Nanobody changes against ribose-5-phosphate isomerase B

The target is ribose-5-phosphate isomerase B, from the Bacteroidota/Chlorobiota group.

Target sequence: MKRKIAIAADHAGYEYKEIVKNFLSEKFDVQDFGTFSTNSVDYPDFVHPAATSVENGENELGILICGSGNGVQITANKHQKIRCALCWMPEIAVLARQHNDANMISMPARFISKEVAIEIAEKFLSTDFEGGRHQNRVDKIAVC
Starting nanobody, numbered sequentially along the chain: EVQLVESGGGLVQAGGSLRLSCVASGITISDNNMAWYRQPPGNERDWVATIYKSVLAYADSVKGRFTVSRDNAKNTLYLQMNSLEPEDTATYYCWDNNNEIWGQGTLVTVSS

Folding the sequences together gives this model.
């Protein structure tokens, strides 16, 4: 019925995660992997379960948020089947889907507005992979 | 339906141990993203530990002292708490992320 989406953040991304989740919940089945407060946490503890759920097909796509977006992106990309793109503007999210078949994105809460974060998430979830020549390149990303 | 019931809380002296149990009904917890949270008096609910597939994770404040595990035959999630400190005083909750269900909580009080 509704498409299933993973979302997670550390404490720096917590408020942005709640806003994006609430916006998306009308059209998507959003599973929130945490964190669930502003108390300081280590982002890998929340990213790994979220990335695992996308990797095993329980969630179709995933959205990760931290201060700069880098830590959560790096962590997610340790998973062989995950392609996590760092997105700070909506146009990047469109290309991440269209050209790179990104199945997760990360967003830098400290560097974008809440309105931009919503738009990035919306574009990511509404854009399809183009396939074609891009498929050949995507197939070479994973080392195993 | 789906229900999580915590038990095993109580009063314990600093340095002591407790094992919390969370009995699940209506689901098989071996596949679910399960977690323990705690709410200290007057504070927000804090993440403690997660068990999901091969992922085991602990908050820094409990690492090395607490162990999360499960018993599939009993459909039960456990939190073994060792070397308890007064700062561990809280109501402990079992959380099923897949069904978005909290248990009612079990109170742990650690006296100095």
């Amino acid at each position: 019925m509704k498409r299933k989406i993973a979302i997670a953040a550390d404490h720096a991304g917590y408020e942005y995660k709640e806003i994006v989740k609430n916006f998306l919940s009308e059209k998507f089945d959003v599973q929130d992997f945490g964190t669930f407060s502003t108390n300081s946490v280590d982002y890998p503890d929340f990213v790994h379960p979220a990335a695992t759920s996308v990797e095993n097909g329980e969630n179709e796509l995933g959205i990760l948020i931290c201060g700069s977006g880098n830590g959560v992106q790096i962590t997610a990309n340790k998973h062989q089947k995950i392609r996590c793109a760092l997105c700070w503007m909506p146009e990047i999210a469109v290309l991440a889907r269209q050209h790179n078949d990104a199945n997760m994105i990360s967003m830098p809460a400290r560097f974008i507005s809440k309105e931009v974060a919503i738009e990035i998430a919306e574009k990511f979830l509404s854009t399809d992979f183009e396939g074609g020549r891009h498929q050949n390149r995507v197939d070479k990303i994973a080392v195993c | 339906e789906v229900q999580l019931v915590e038990s095993g809380g109580g009063l314990v002296q600093a340095g002591g141990s407790l094992r919390l149990s969370c009995v699940a009904s209506g689901i098989t917890i071996s596949d679910n993203n399960m977690a323990w949270y705690r709410q200290p008096p007057g504070n927000e609910r804090d993440w403690v530990a997660t068990i999901y597939k091969s992922v085991l994770a602990y908050a820094d404040s409990v690492k090395g002292r607490f162990t999360v595990s499960r018993d599939n035959a009993k459909n039960t999630l456990y939190l073994q708490m060792n070397s308890l400190e007064p700062e561990d005083t809280a109501t402990y909750y079992c959380w099923d992320n897949n069904n978005e269900i909290w248990g009612q909580g079990t109170l742990v009080t650690v006296s100095s």

The structures and binding effects described here all come from computation; none has been measured.

1. What happens if the starting nanobody, the first incumbent, takes the changes Y58E in CDR2 and E100P in CDR3?
Prediction: The mutant is predicted to destabilize the complex, so the incumbent stays. Binder Y58 only grazes target D45, and binder E100 only grazes target V30. The mutant's own pose is too uncertain to show new contacts. E58 would bring negative charge towards acidic D45, a possible cost, but the effect of E100P cannot be separated from it.

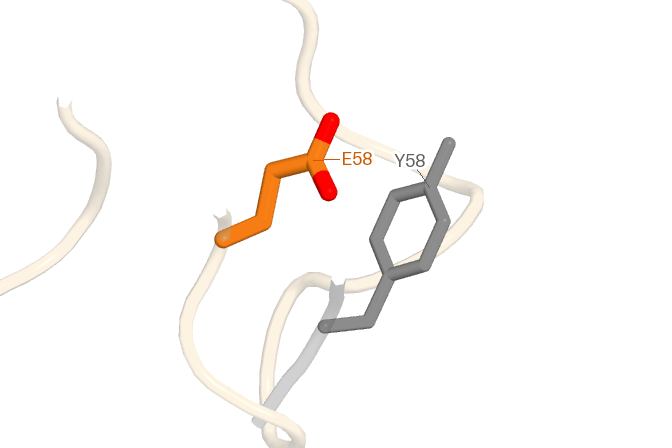
Close-up of Y58E, with the old side chain gray and the new one orange; no target residue is close enough to be drawn. Dashes in these pictures mark polar contacts in a single prediction; a bond that most other predictions lack is treated as absent in the text.

2. What do the CDR2 changes Y52F and V55Y do to the same incumbent?
Prediction: Together they are predicted to be damaging, and neither is kept. In the incumbent, binder Y52 lies against target P49, T52, S53 and E58 and hydrogen-bonds to E58, while V55 covers H48 and P49. No reliable pose shows what replaces these contacts. F52 keeps the aromatic ring but lacks the hydroxyl, so losing the E58 hydrogen bond may contribute.

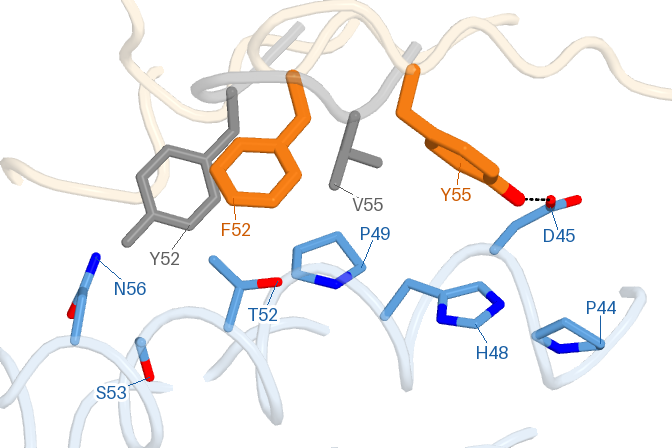
Close-up of Y52F and V55Y with target residues P44, D45, H48, P49, T52, S53 and N56.

3. Can CDR2 carry two acids, through the changes Y52D and K53D?
Prediction: This mutant is predicted to destabilize the complex, and the incumbent remains. Y52 makes the contacts just described, and neighbouring K53 touches target T52 and forms a salt bridge with E58. The new contacts cannot be read with confidence. Two acids would face acidic E58 where a tyrosine and a lysine stood, so charge repulsion is a likely factor.

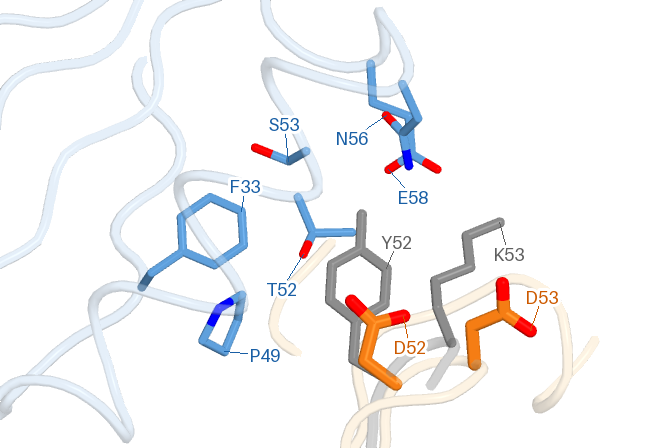
Close-up of Y52D and K53D, laid onto the earlier design's pose, with target residues F33, P49, T52, S53, N56 and E58.

4. How does the incumbent respond to Y58K in CDR2 and N97T in CDR3?
Prediction: The pair is predicted to be damaging and is dropped. Binder N97 hydrogen-bonds to target Q31 and to the backbone of D32; Y58 makes only slight contact with D45. The mutant's pose is unclear. Threonine is shorter than asparagine and has no amide, so it may not hold both hydrogen bonds. K58 would even suit acidic D45, so charge at position 58 does not explain the loss.

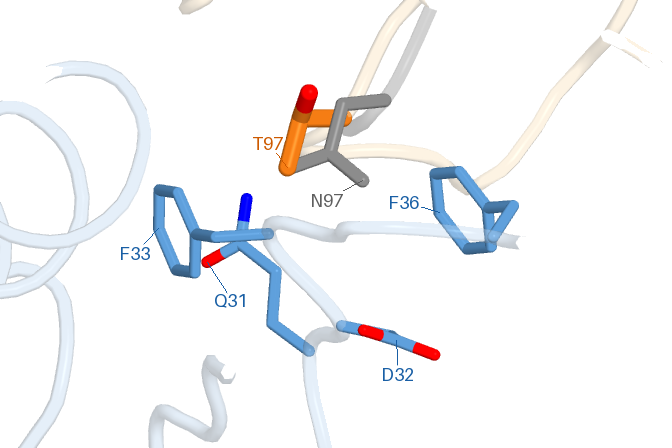
Close-up of N97T with target residues Q31, D32, F33 and F36.

5. What if Y52 is cut back to alanine while CDR3 gains a phenylalanine, through the changes Y52A and N98F?
Prediction: The complex is predicted to be destabilized, and the incumbent is retained. A52 has neither the ring that covers P49, T52 and S53 nor a group to hydrogen-bond E58, which probably hurts. N98 starts with only marginal contact to target Q31 and E58. Without a dependable pose, any part played by F98 stays open.

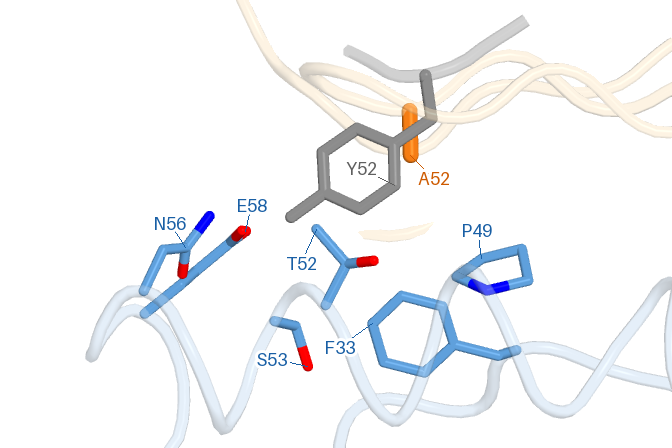
Close-up of Y52A with target residues F33, P49, T52, S53, N56 and E58.

6. Does arginine serve at position 52, when Y52R is paired with Y58F?
Prediction: The mutant is predicted to be damaging, and the incumbent holds its place. R52 could in principle attract acidic E58, but it gives up the aromatic ring that tyrosine lays on P49, and that may matter more. F58 keeps its ring and loses only a hydroxyl, at a position with little contact. The new pose is not firm enough to settle the matter.

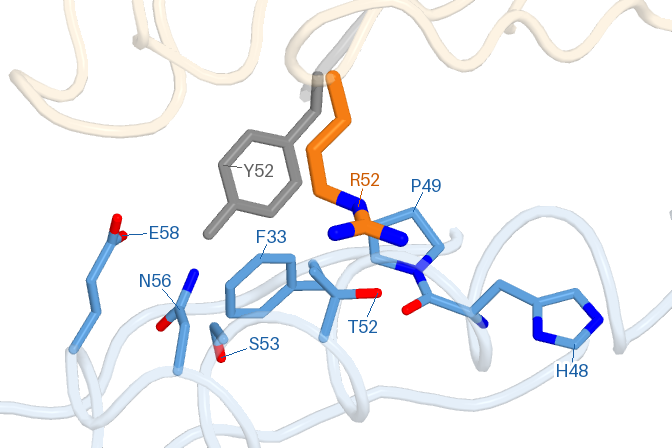
Close-up of Y52R, laid onto the earlier design's pose, with target residues F33, H48, P49, T52, S53, N56 and E58.

7. And histidine at position 52, in a mutant with the changes Y52H and E100K?
Prediction: The pair is predicted to be tolerated, leaving the complex about as stable as before, so the incumbent is not replaced. Histidine is smaller than tyrosine but is still aromatic and able to hydrogen-bond, which may be why the swap costs so little. E100 has only a faint contact with target V30. The mutant's contacts are not resolved, so offsetting effects remain possible.

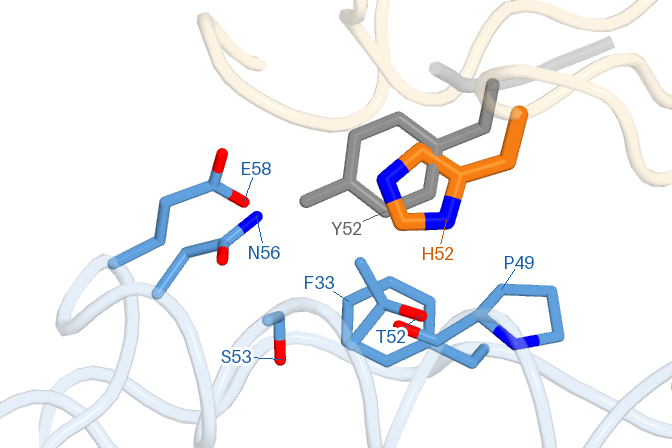
Close-up of Y52H with target residues F33, P49, T52, S53, N56 and E58.

8. What follows from N33Q in CDR1 together with V55Y in CDR2?
Prediction: The mutant is predicted to stabilize the complex by a large margin and becomes the new incumbent. N33 only touches target F33; Q33 keeps that contact and adds hydrogen bonds to Q31 and to the backbone of D32. Y55 still covers H48 and P49, and now also touches and hydrogen-bonds T52. The longer amide and the larger aromatic plausibly help, but the whole pose shifts. W47 gains F36, Y52 gains F33 and A57 gains F46, while Y37 loses F36, W47 loses D45 and D46 loses its hydrogen bond to N39. The credit is therefore shared.

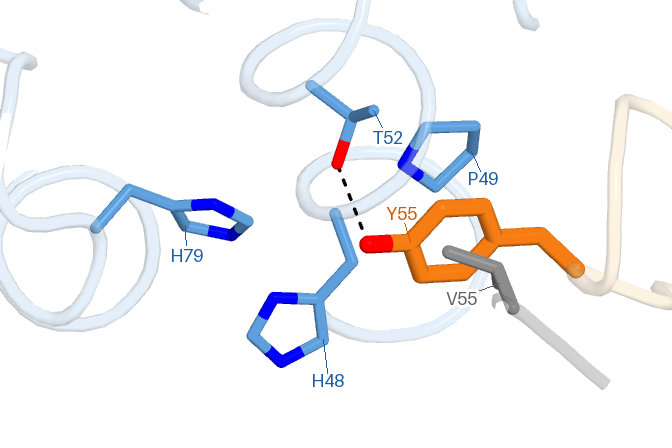
Close-up of V55Y with target residues H48, P49, T52 and H79.

9. How does the new incumbent take the CDR2 changes Y52V and K53R?
Prediction: They are predicted to be strongly damaging, and both are discarded. Y52 now lies against target F33, P49 and S53 and hydrogen-bonds to E58; K53 keeps its salt bridge with E58. V52 has no ring and no hydrogen-bonding group, a likely loss. R53 keeps the positive charge, yet with no trustworthy pose its share is unknown.

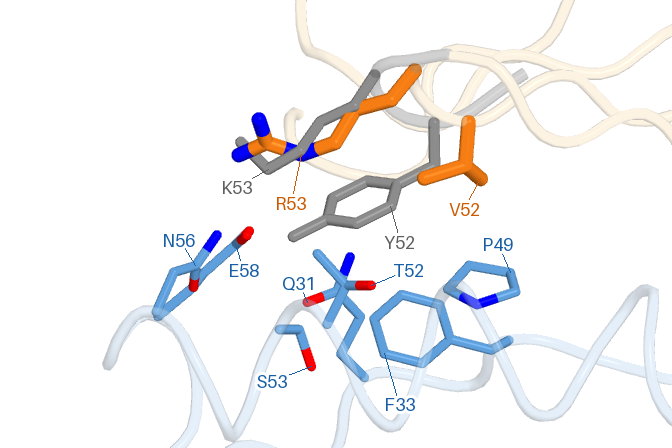
Close-up of Y52V and K53R with target residues Q31, F33, P49, T52, S53, N56 and E58.

10. What do S54T and Y55W, side by side in CDR2, bring?
Prediction: The mutant is predicted to be advantageous, a plain gain, and it becomes the incumbent. W55 keeps the contacts of Y55 with H48, P49 and T52, including the T52 hydrogen bond, and Y52 now touches T52 as well. Position 54 has no steady target contact before or after. Tryptophan's larger aromatic surface may help, though contacts this similar do not fully explain the gain.

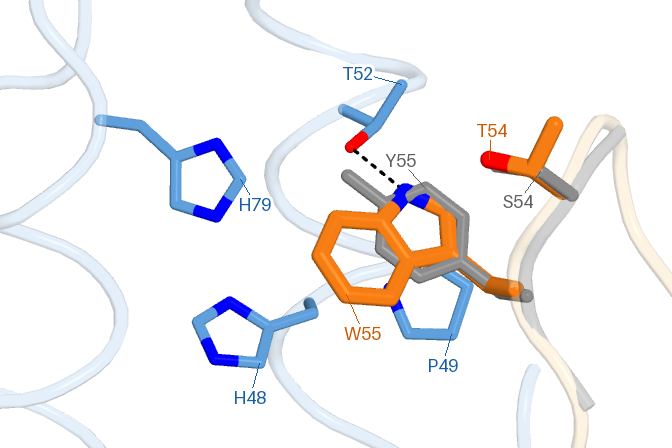
Close-up of Y55W and S54T with target residues H48, P49, T52 and H79.

11. What if both CDR2 aromatics shrink, through the changes Y52T and W55V?
Prediction: The complex is predicted to be strongly destabilized, and the incumbent stands. T52 is polar but small, and V55 can neither hydrogen-bond T52 through its side chain nor offer an aromatic face to H48 and P49. Losing both rings is the probable cause, although the mutant's pose is unsure and the two changes cannot be told apart.

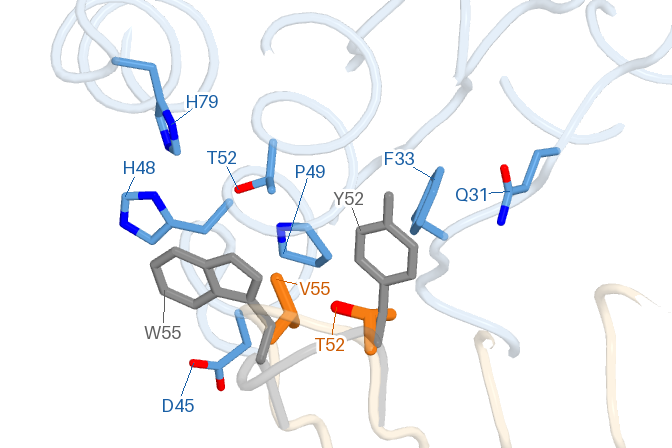
Close-up of Y52T and W55V, laid onto the earlier design's pose, with target residues Q31, F33, D45, H48, P49, T52 and H79.

12. Can greasy side chains replace polar ones, through Q33I in CDR1 and K53L in CDR2?
Prediction: This mutant is predicted to be damaging, and neither change is carried forward. I33 still touches target F33 but loses the hydrogen bonds to Q31 and the D32 backbone. L53 loses the salt bridge with E58 and makes only slight contact with T52 and N56. N97 gains a hydrogen bond to the D32 backbone, apparently too little to make up for the lost polar contacts.

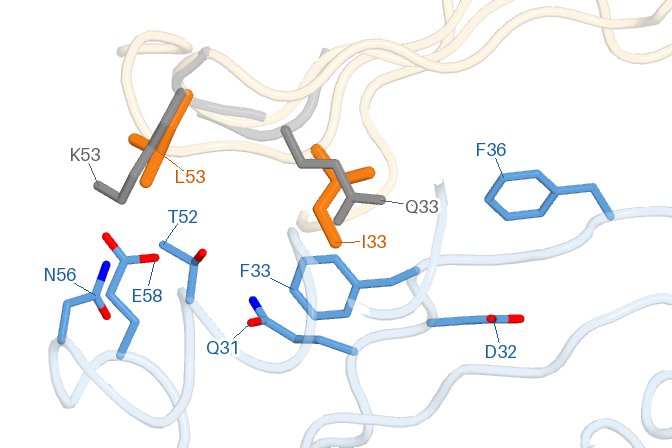
Close-up of Q33I and K53L with target residues Q31, D32, F33, F36, T52, N56 and E58.

13. What do Y52N and A57W do, both in CDR2?
Prediction: They are predicted to destabilize the complex severely, and the incumbent is unchanged. N52 can hydrogen-bond but has no ring to cover F33 and P49. A57 is a small residue resting on target F46, and tryptophan may be too bulky there. Neither idea can be checked against a confident pose.

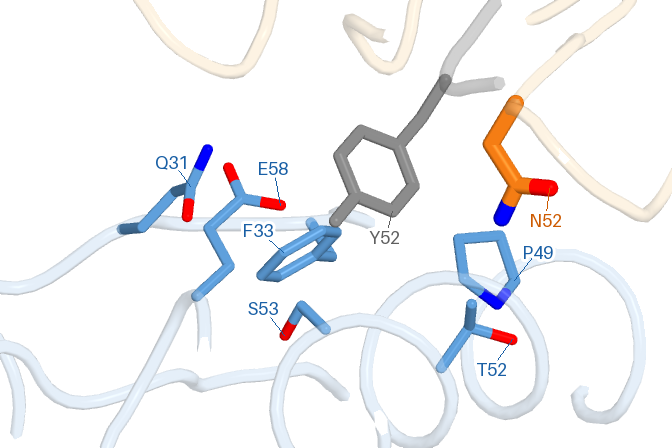
Close-up of Y52N with target residues Q31, F33, P49, T52, S53 and E58.

14. Does arginine at position 52 fare differently in this incumbent, with T50I beside it?
Prediction: No; the mutant is predicted to be strongly damaging and is set aside. R52 again replaces an aromatic that touches F33, P49, T52 and S53, the likelier source of trouble. T50 only brushes target F36, so I50 had little contact to lose, but the pose is too vague to clear it.

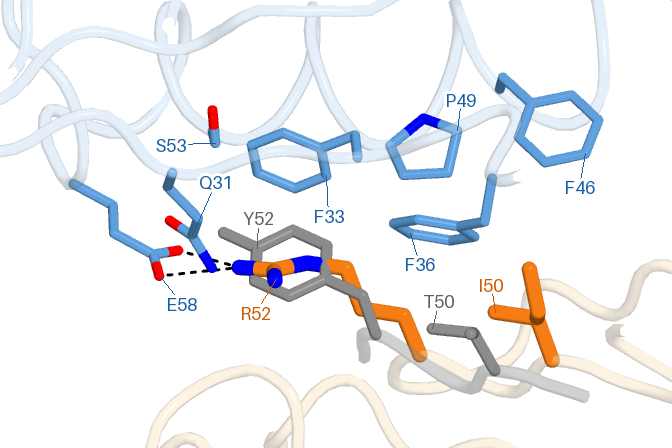
Close-up of Y52R and T50I with target residues Q31, F33, F36, F46, P49, S53 and E58.

15. What if Y52T returns, this time with L56V?
Prediction: The pair is predicted to be strongly damaging, and the incumbent is kept. L56 makes only marginal contact with target D45, and valine is a modest trim, so losing the ring at position 52 is the more plausible cause. The mutant's contacts remain unresolved.

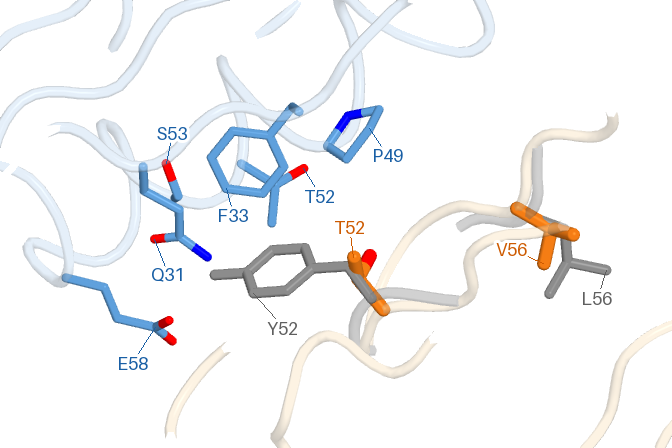
Close-up of Y52T and L56V, laid onto the earlier design's pose, with target residues Q31, F33, P49, T52, S53 and E58.

The overall best is the mutant from question 10, which carries N33Q, S54T and V55W relative to the start. It is predicted to bind far better than the starting nanobody, with moderate confidence in its interface.

Final sequence: EVQLVESGGGLVQAGGSLRLSCVASGITISDNQMAWYRQPPGNERDWVATIYKTWLAYADSVKGRFTVSRDNAKNTLYLQMNSLEPEDTATYYCWDNNNEIWGQGTLVTVSS

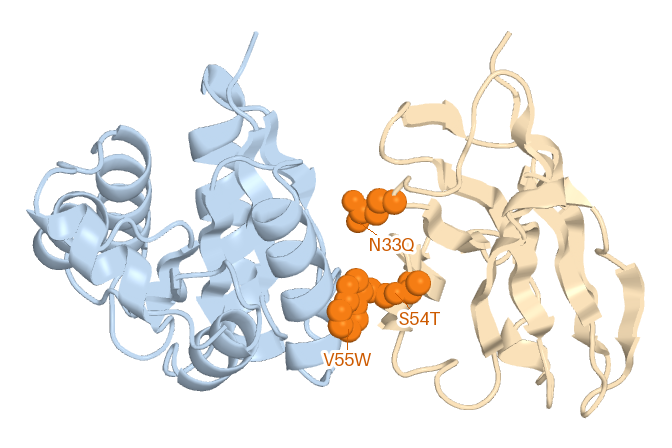
The whole final complex, with the target pale blue, the binder pale orange and the side chains that differ from the start as orange spheres.

What does this target want from a binder? The predictions favor an aromatic residue that can hydrogen-bond at position 52, facing F33, P49, T52, S53 and E58. Tyrosine is never bettered there, and only histidine is tolerated, though every change at 52 came with a partner. They favor a large aromatic at 55 against H48, P49 and T52, with tryptophan in the best design, and glutamine at 33 to reach Q31 and the D32 backbone. Lysine at 53 pairs with E58; aspartate, arginine and leucine there all appear in losing mutants, again with partners. In the final model, the unchanged W47 and A57 meet the greasy F36 and F46, and K63 forms salt bridges with D42 and D45.

The predictions advise against small or non-aromatic residues at 52, acids facing E58, and trading the polar side chains at 33 and 53 for greasy ones. Bulk at 57 and changes at 58 or 97 also look risky, but no trial isolates them.